# Design review: a minibinder against a HicB family protein

The target is a HicB family protein from Comamonadaceae.

Target sequence: MPAVHEAREIVVNVYYSQEARGFWAESPDLNGLAASGDTRAEVEQEARWAAETIYEYQGRGEPPNLVFRDAKISEE

Starting binder: QLSEDEWRAGIPFFRKMIDRFVAVLRGRNPEVAEKIKDFFDELLDEGGGEMSAEEIEDAIDDFYSENSGPAEVFRFYIIAKGQLSLFLN

The predicted pose of the binder on its target:
């Protein structure tokens, strides 16, 4: 099924980090996406800006919708 | 692997993205934000046309190793490493 490049969402993993004293985000679906913020709303807004900026740089128009999910740093 | 032309065209974009982020950090911790900006400006002014993206990444790793502690330094590190990956291999 050909859904990855245009019709799909971009998954954004959101982490809480004590070192960051807040949230940061990255995406397995968009290389270069990175964001941080004091609140979930802030990090989500920054992630959207970053995705739009990357797409503009790459000449790809508007990015698809972002889907945010809570993620955890792996534990031993 | 980016061609040399692609990396050079990307340097102004990378600088623009980091400058916006530094402006955000200035609202949280202006002293640390200025240290980051001084490092980043010096890095790209001295090395941007001659250093590879991988050499820039190594310099950012060294900066983090030497200056870690403040949350803003960690946030810069995560953001810069993540954004720089656009230009790596």
């Amino acid at each position: 099924m050909p859904a990855v490049h245009e019709a799909r969402e971009i998954v954004v993993n959101v982490y809480y980090s004590q070192e960051a004293r807040g949230f940061w985000a990255e995406s397995p679906d968009l290389n270069g996406l990175a964001a941080s913020g004091d609140t979930r709303a802030e990090v989500e807004q920054e992630a959207r800006w970053a995705a739009e900026t990357i797409y503009e740089y790459q000449g790809r128009g508007e990015p698809p919708n972002l889907v945010f999910r809570d993620a955890k740093i792996s534990e031993e | 692997q980016l061609s040399e032309d692609e990396w050079r065209a990307g340097i102004p974009f990378f600088r623009k993205m980091i400058d916006r982020f530094v402006a955000v950090l200035r609202g949280r911790n202006p002293e640390v934000a200025e240290k980051i900006k001084d490092f980043f400006d010096e890095l790209l002014d001295e090395g941007g046309g001659e250093m590879s993206a991988e050499e820039i990444e190594d310099a950012i790793d060294d900066f983090y190793s030497e200056n870690s502690g403040p949350a803003e330094v960690f946030r810069f590190y995560i953001i810069a490493k993540g954004q720089l990956s656009l230009f790596l291999n």

All structures and binding effects described here are computed, not measured.

## Trial 1: F13L/R75I/S85A/L86W

F13L/R75I/S85A/L86W is likely a large setback, and the starting design remains the baseline. The variant has no reliable pose, so only the original contacts can guide us. Binder Arg75, on helix 4, hydrogen-bonds to the backbone of target Ala20 and Arg21 and forms a salt bridge with Asp38. Binder Ser85 hydrogen-bonds to target Asn31 and Gly32. Isoleucine and alanine side chains can do none of this, though the other replacements may also contribute.

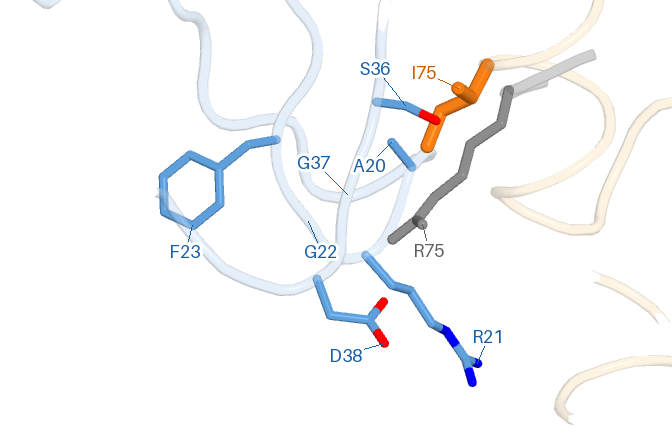
R75I near target Ala20, Arg21 and Asp38, with the variant laid onto the earlier pose, the old side chain gray, the new one orange and target residues blue. The close-ups each come from a single predicted structure, whose polar contacts are dashed; the text follows the consensus of the predictions, so the two can differ.

## Trial 2: F13L/R20I/F74V/Q83K

The modeled change is F13L/R20I/F74V/Q83K, and it appears to impair binding severely. Again the binder cannot be placed with confidence. Isoleucine cannot keep the salt bridge from binder Arg20, on helix 1, to target Glu46. Leucine and valine offer less surface than binder Phe13, which rests on target Thr53, Ile54 and Tyr57, and binder Phe74, which rests on target Glu19 and Ala20.

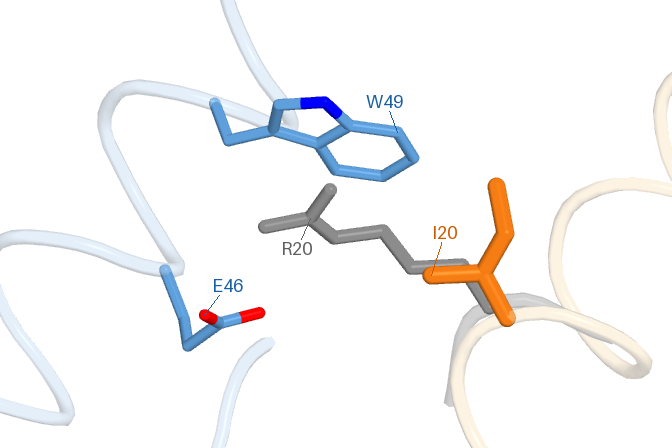
R20I beside target Glu46 and Trp49, with the variant laid onto the earlier pose.

## Trial 3: R20H/Q83L

Compared with the baseline, R20H/Q83L is predicted to bind better, and both replacements are carried forward. Binder His20 trades the salt bridge to target Glu46 for a hydrogen bond, adds packing against that glutamate and stays against Trp49. A compact polar ring plausibly suits this mixed acidic and aromatic patch. Binder position 83 only grazes the target before and after, so histidine is the likelier contributor, though it is not tested alone.

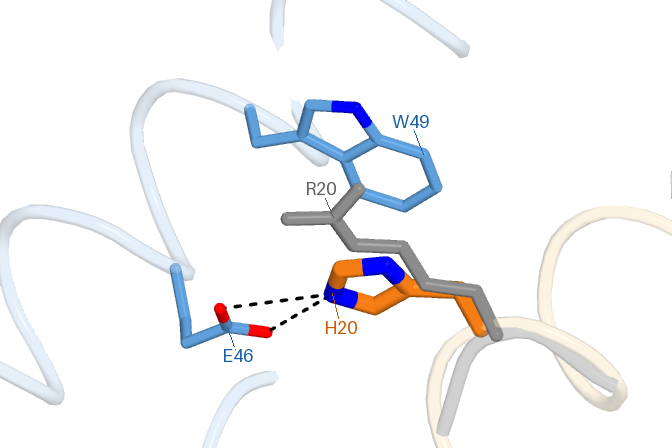
R20H with target Glu46 and Trp49.

## Trial 4: R28K/A71H/L86N/N89T

Against the new baseline, R28K/A71H/L86N/N89T loses on predicted affinity. Binder Lys28 keeps the salt bridge to target Asp38 and adds one to Glu42, while binder His71 sits against target Ala20 and Arg21 as alanine did. The cost may lie at the binder's C-terminal end. There, Asn86 and Thr89 give up packing and hydrogen bonding to target Asn31, and positions 86 and 87 both leave target Tyr57.

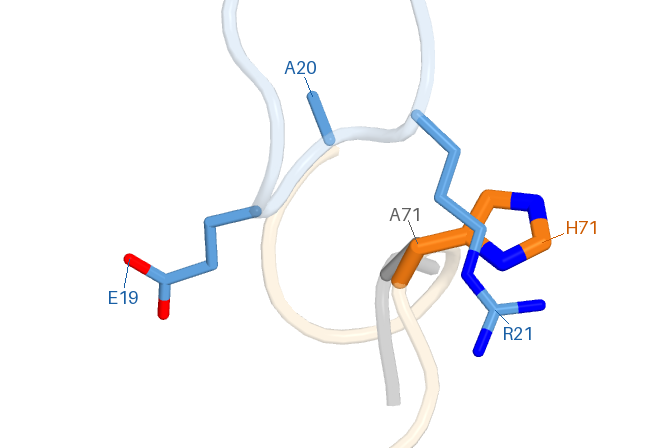
A71H beside target Glu19, Ala20 and Arg21.

## Trial 5: H20N/L86I

With H20N/L86I in place, the target is expected to be engaged less well than by the baseline. Binder Asn20 still hydrogen-bonds to target Glu46 and touches Trp49, but no longer packs against the glutamate. Binder Ile86, branched closer to the backbone than leucine, exchanges target Asn31 and Tyr57 for Gly32. Both replacements keep much of the old chemistry, which suggests that shape matters at one or both sites.

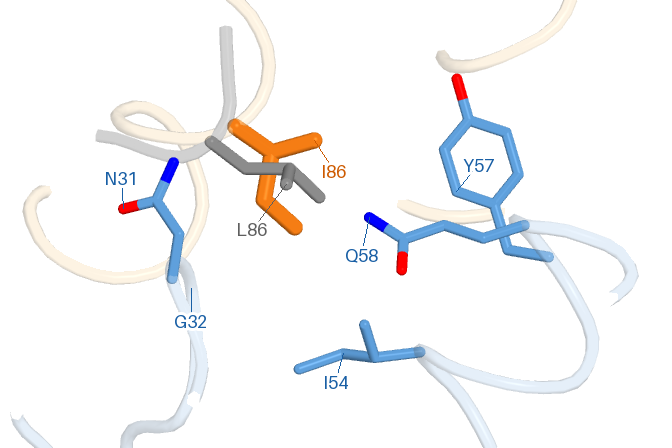
L86I with target Asn31, Gly32, Ile54 and Tyr57.

## Trial 6: F13L/Y64K

For F13L/Y64K, predicted affinity is roughly maintained, and the baseline stays. The smaller binder Leu13 keeps target Thr53 and Tyr57 but loses Ile54. On binder helix 3, Lys64 turns a hydrogen bond with target Glu19 into a salt bridge. The two changes may offset each other, or both may be mild. Either way, F13L alone seems an unlikely explanation for trials 1 and 2.

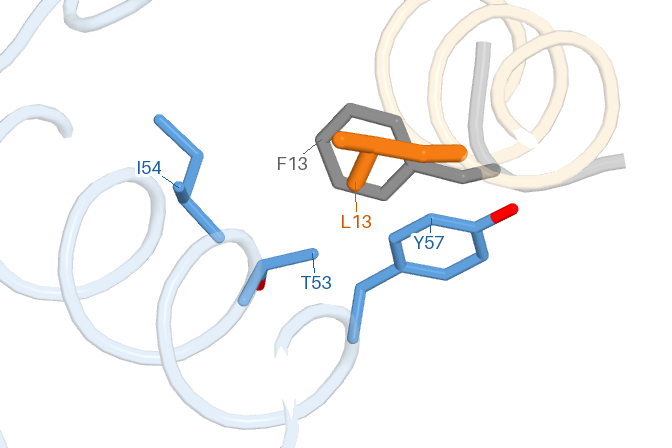
F13L against target Thr53, Ile54 and Tyr57.

## Trial 7: K16R/M17L/H20Y/N89G

K16R/M17L/H20Y/N89G is likely a major step back. Binder Arg16 retains the salt bridge to target Glu56, and binder Leu17 covers target Trp49, Ala50 and Thr53 as methionine did. However, binder Tyr20 packs against target Glu46 without hydrogen-bonding to it, and binder Gly89 loses the hydrogen bond to target Asn31. These polar losses may contribute, but the contacts do not fully explain so large a drop.

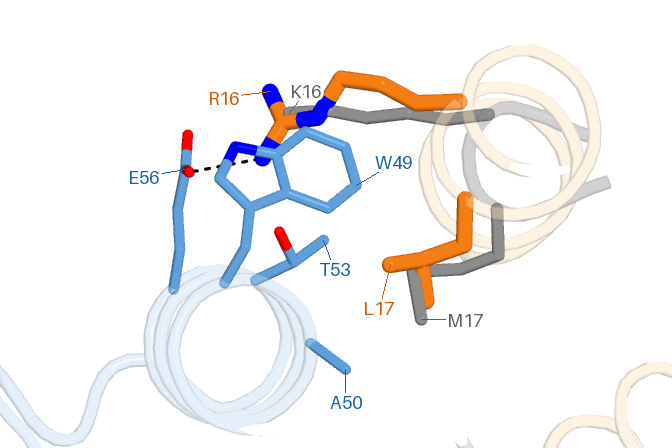
M17L and K16R with target Trp49, Ala50, Thr53 and Glu56.

## Trial 8: E6D/R75A/I78M/S85G

Modeling E6D/R75A/I78M/S85G suggests severely impaired binding, with no dependable pose. Binder Glu6 is peripheral, whereas binder Ile78 lies against target Trp24, a contact that flexible methionine may or may not keep. As in trial 1, the polar side chains of binder Arg75 and Ser85 disappear together, plausibly loosening helix 4 at two separate points.

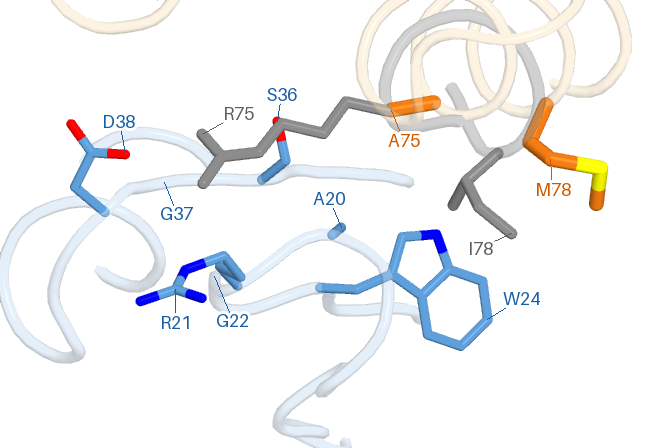
R75A and I78M near target Ala20, Arg21, Trp24 and Asp38.

## Trial 9: M17V/V24K/F40L/G48A

M17V/V24K/F40L/G48A is predicted to bind better than the baseline, and all four replacements are carried forward. Binder Val24 only brushed target Glu46, but the longer, positive Lys24 packs along it and forms a salt bridge. Binder Val17 keeps only target Trp49, while the unchanged binder Phe21 gains target Ala35 and Glu46, perhaps because helix 1 settles differently.

Binder positions 40 and 48, on helix 2, have no lasting target contact, although alanine generally supports a helix better than glycine. The new salt bridge is an attractive explanation, but no variant isolates it.

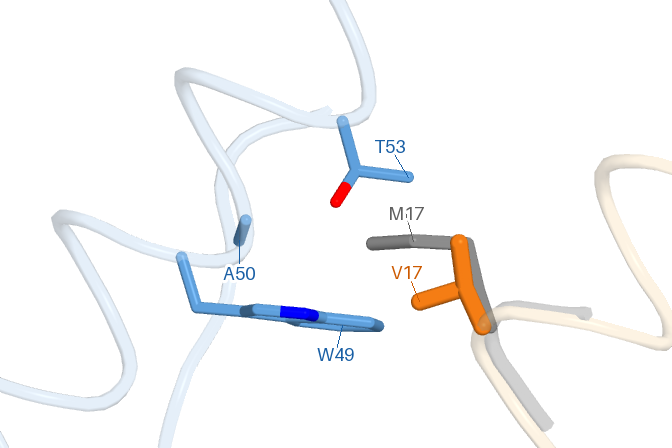
M17V with target Trp49, Ala50 and Thr53.

## Trial 10: E4P/H20R/Y64K/F74Y

Against this baseline, E4P/H20R/Y64K/F74Y loses on computed affinity. Binder Arg20 regains its salt bridge to target Glu46 but loses histidine's packing there, and binder Phe21 leaves target Ala35 and Glu46. Binder Lys64 again pairs with target Glu19, Tyr74 keeps phenylalanine's contacts, and Pro4 stays off the interface. Added salt bridges do not appear to guarantee a gain.

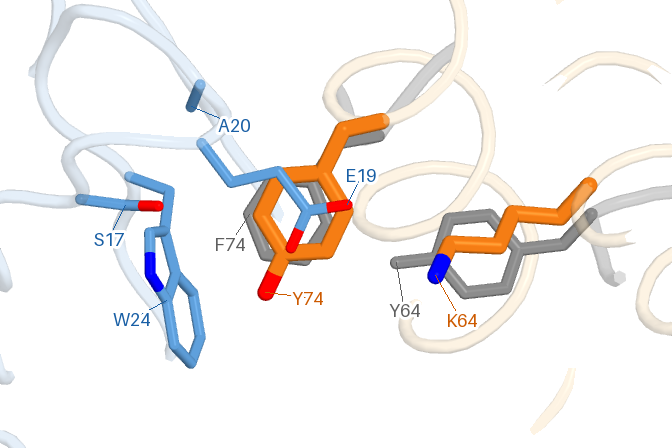
F74Y and Y64K near target Ser17, Glu19, Ala20 and Trp24.

## Trial 11: H20W/F74Y

With H20W/F74Y in place, modeled engagement of the target is weaker. The bulky binder Trp20 touches target Trp49 but loses Glu46, and binder Phe21 shifts from target Ala35 and Glu46 to Ser36. Binder Tyr74 still rests on target Glu19 and Ala20. The contacts point to position 20, but F74Y is shared with trial 10 and cannot be cleared.

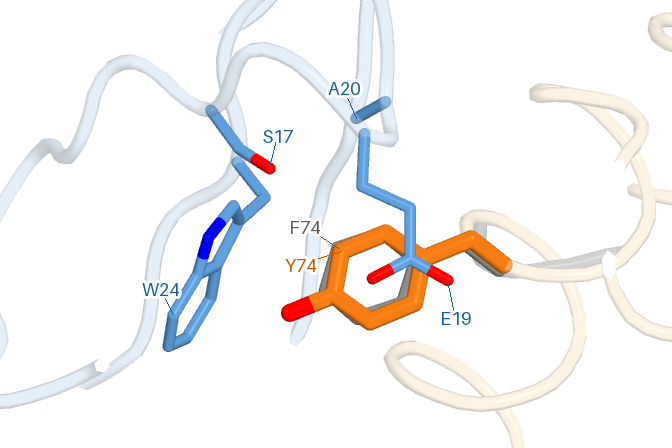
F74Y beside target Ser17, Glu19, Ala20 and Trp24.

## Trial 12: R75Y/F87M

For R75Y/F87M, predicted affinity worsens sharply. Binder Met87 keeps phenylalanine's contact with target Tyr57. Binder Tyr75, however, lies against target Trp24, without arginine's backbone hydrogen bonds or its salt bridge to Asp38. Binder Tyr64 also loses target Glu19, and binder Phe21 loses target Ala35 and Glu46. Such widespread changes suggest that Arg75 helps orient the whole binder.

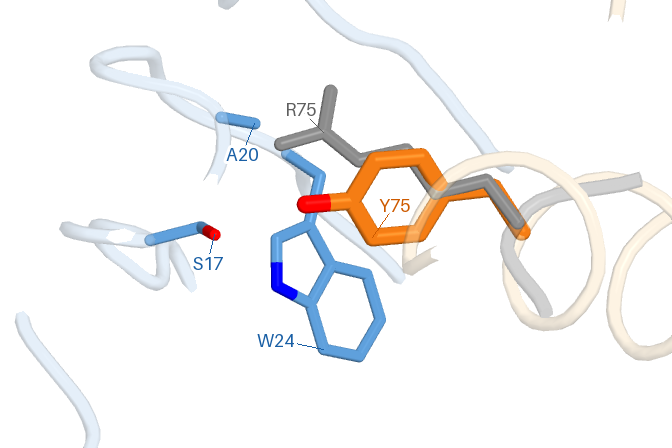
R75Y near target Ser17, Ala20 and Trp24, with the old binder laid onto the new pose.

## Trial 13: L25V/E50G

L25V/E50G is likely a setback. Neither binder position, on helices 1 and 2 respectively, makes a steady target contact before or after. Valine and glycine both favor helices less than the residues they replace, so the effect may pass through the binder's fold. Binder Phe21 does lose target Ala35 and Glu46, although binder Lys16 regains its salt bridge to target Glu56.

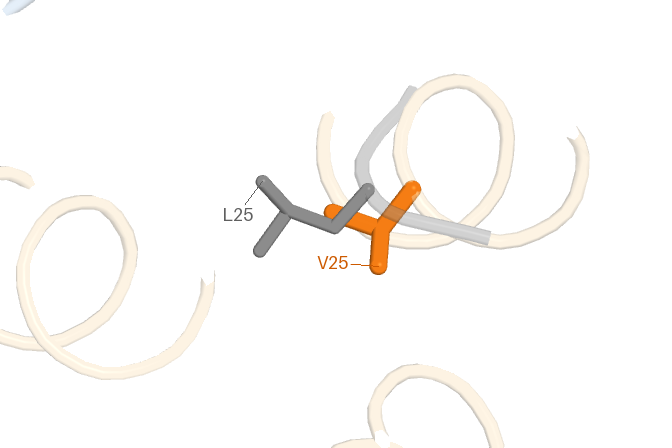
L25V, with no target residue close enough to be drawn.

## Trial 14: F13T/K24H

The modeled change is F13T/K24H, and it appears to weaken binding. The small, polar binder Thr13 keeps target Tyr57 but loses Thr53 and Ile54. Binder His24, shorter than lysine and mostly uncharged, touches target Glu46 without forming a salt bridge. Either loss could be responsible, and new contacts from binder Lys16 and Val17 do not seem to compensate.

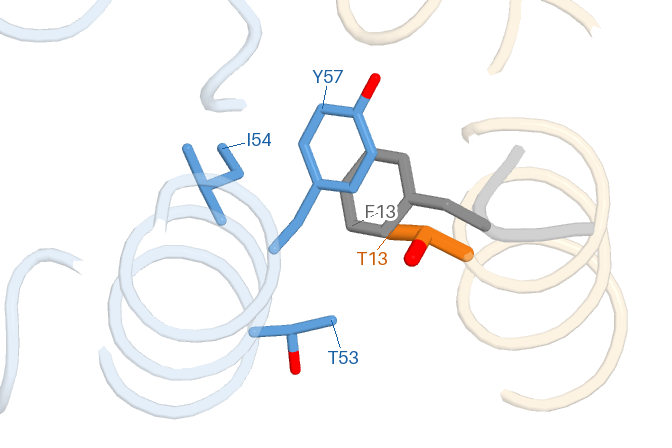
F13T against target Thr53, Ile54 and Tyr57.

## Trial 15: K16E/F21W/F74H/R75K

Relative to the baseline, K16E/F21W/F74H/R75K is predicted to bind far worse. Binder Lys75 keeps the salt bridge to target Asp38 and hydrogen-bonds to Ser36, but misses the backbone of Ala20 and Arg21. Charge alone may therefore be no substitute for arginine's broad, flat hydrogen-bonding group. Binder Trp21 and His74 retain their predecessors' contacts, while Glu16 withdraws from the target and His20 stops packing against target Glu46.

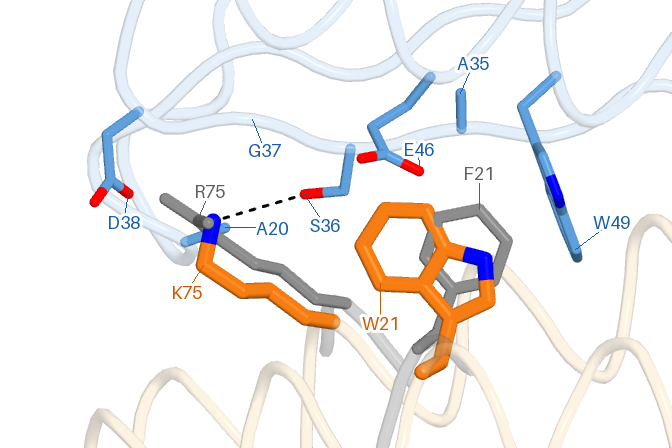
R75K and F21W with target Ala20, Ala35, Ser36, Asp38 and Glu46.

## Trial 16: F21E/F74L/R75H/G82K

Against the baseline, F21E/F74L/R75H/G82K loses heavily on predicted affinity. Binder His75 reaches target Ala20 and Ser36 but makes neither arginine's backbone hydrogen bonds nor its salt bridge. Binder Glu21 hydrogen-bonds to target Ser36, yet brings a negative charge close to Glu46. Binder Leu74 keeps the old packing and Lys82 gains a salt bridge to target Glu26, apparently too little to offset the losses.

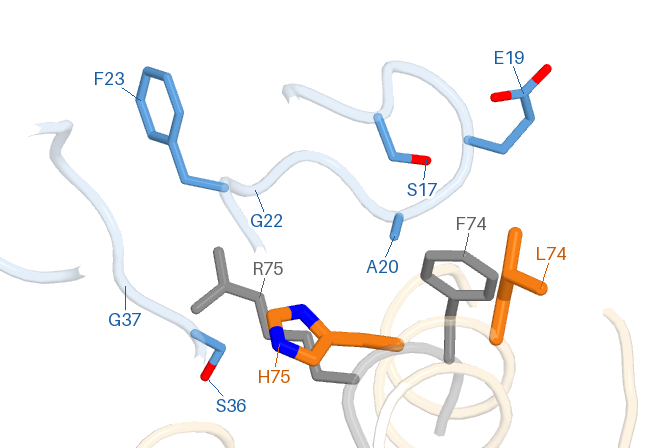
R75H and F74L near target Glu19, Ala20, Gly22 and Ser36.

## Trial 17: R75Y/L86T

With R75Y/L86T in place, the target is expected to be engaged far less well. Binder Tyr75 this time packs against target Ala20 and Ser36, again without arginine's polar bonds. Binder Thr86 only skims target Asn31 and Gly32, where leucine packed, and binder Lys24 loses its salt bridge to target Glu46. R75Y is common to this trial and trial 12, making it the leading suspect.

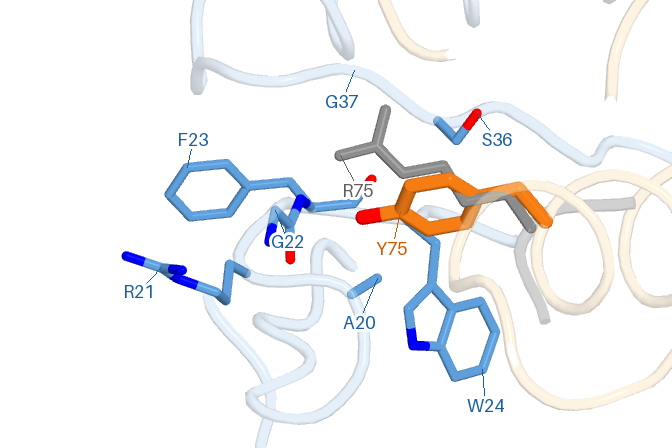
R75Y near target Ala20, Arg21, Trp24 and Ser36.

## The best design and what the target wants

The best design comes from trial 9 and carries M17V/R20H/V24K/F40L/G48A/Q83L. It is predicted to bind far better than the start, with a confidently modeled interface.

Final binder: QLSEDEWRAGIPFFRKVIDHFVAKLRGRNPEVAEKIKDFLDELLDEGAGEMSAEEIEDAIDDFYSENSGPAEVFRFYIIAKGLLSLFLN

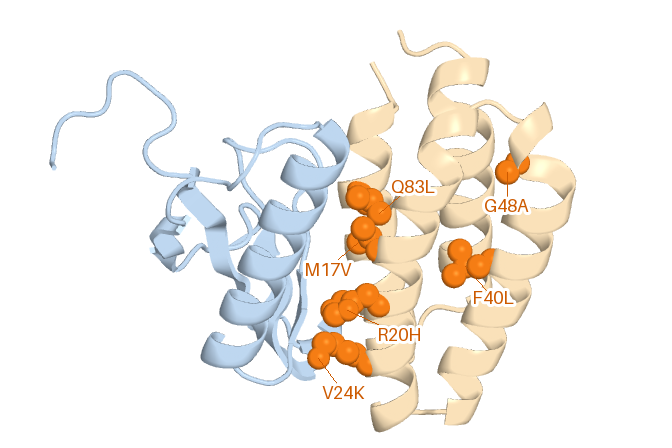
The final complex, with the target pale blue, the binder pale orange and the side chains that differ from the start as orange spheres.

On binder helix 4, the predictions most consistently favor Arg75, which links the target's Ala20 and Arg21 backbone with Asp38. Every variant lacking it fares far worse, though all carry other replacements. Around it, the favored design has nonpolar binder residues: Ala71 and Phe74 at target Ala20, Ile78 on target Trp24, and Ile79 on target Ala34 and Ala35. Binder Ser85 supplies hydrogen bonds to target Asn31, Leu86 packs alongside, and Phe87 covers target Tyr57.

On binder helix 1, the predictions favor surrounding target Glu46 with His20, which both packs and hydrogen-bonds, the nonpolar ring of Phe21, and the long, positive Lys24. Binder Val17 suffices against target Trp49, and binder Arg28 pairs with target Asp38. Binder position 13 suits a sizable hydrophobic side chain. Leucine there appears tolerable when paired with Y64K, which keeps a polar partner for target Glu19.

The predictions argue against replacing binder Arg75 even with lysine, placing an acid near target Glu46, shortening binder Leu86 to a polar residue, or weakening the binder's helices away from the interface. Each of these lessons is an inference from replacements tested in combination.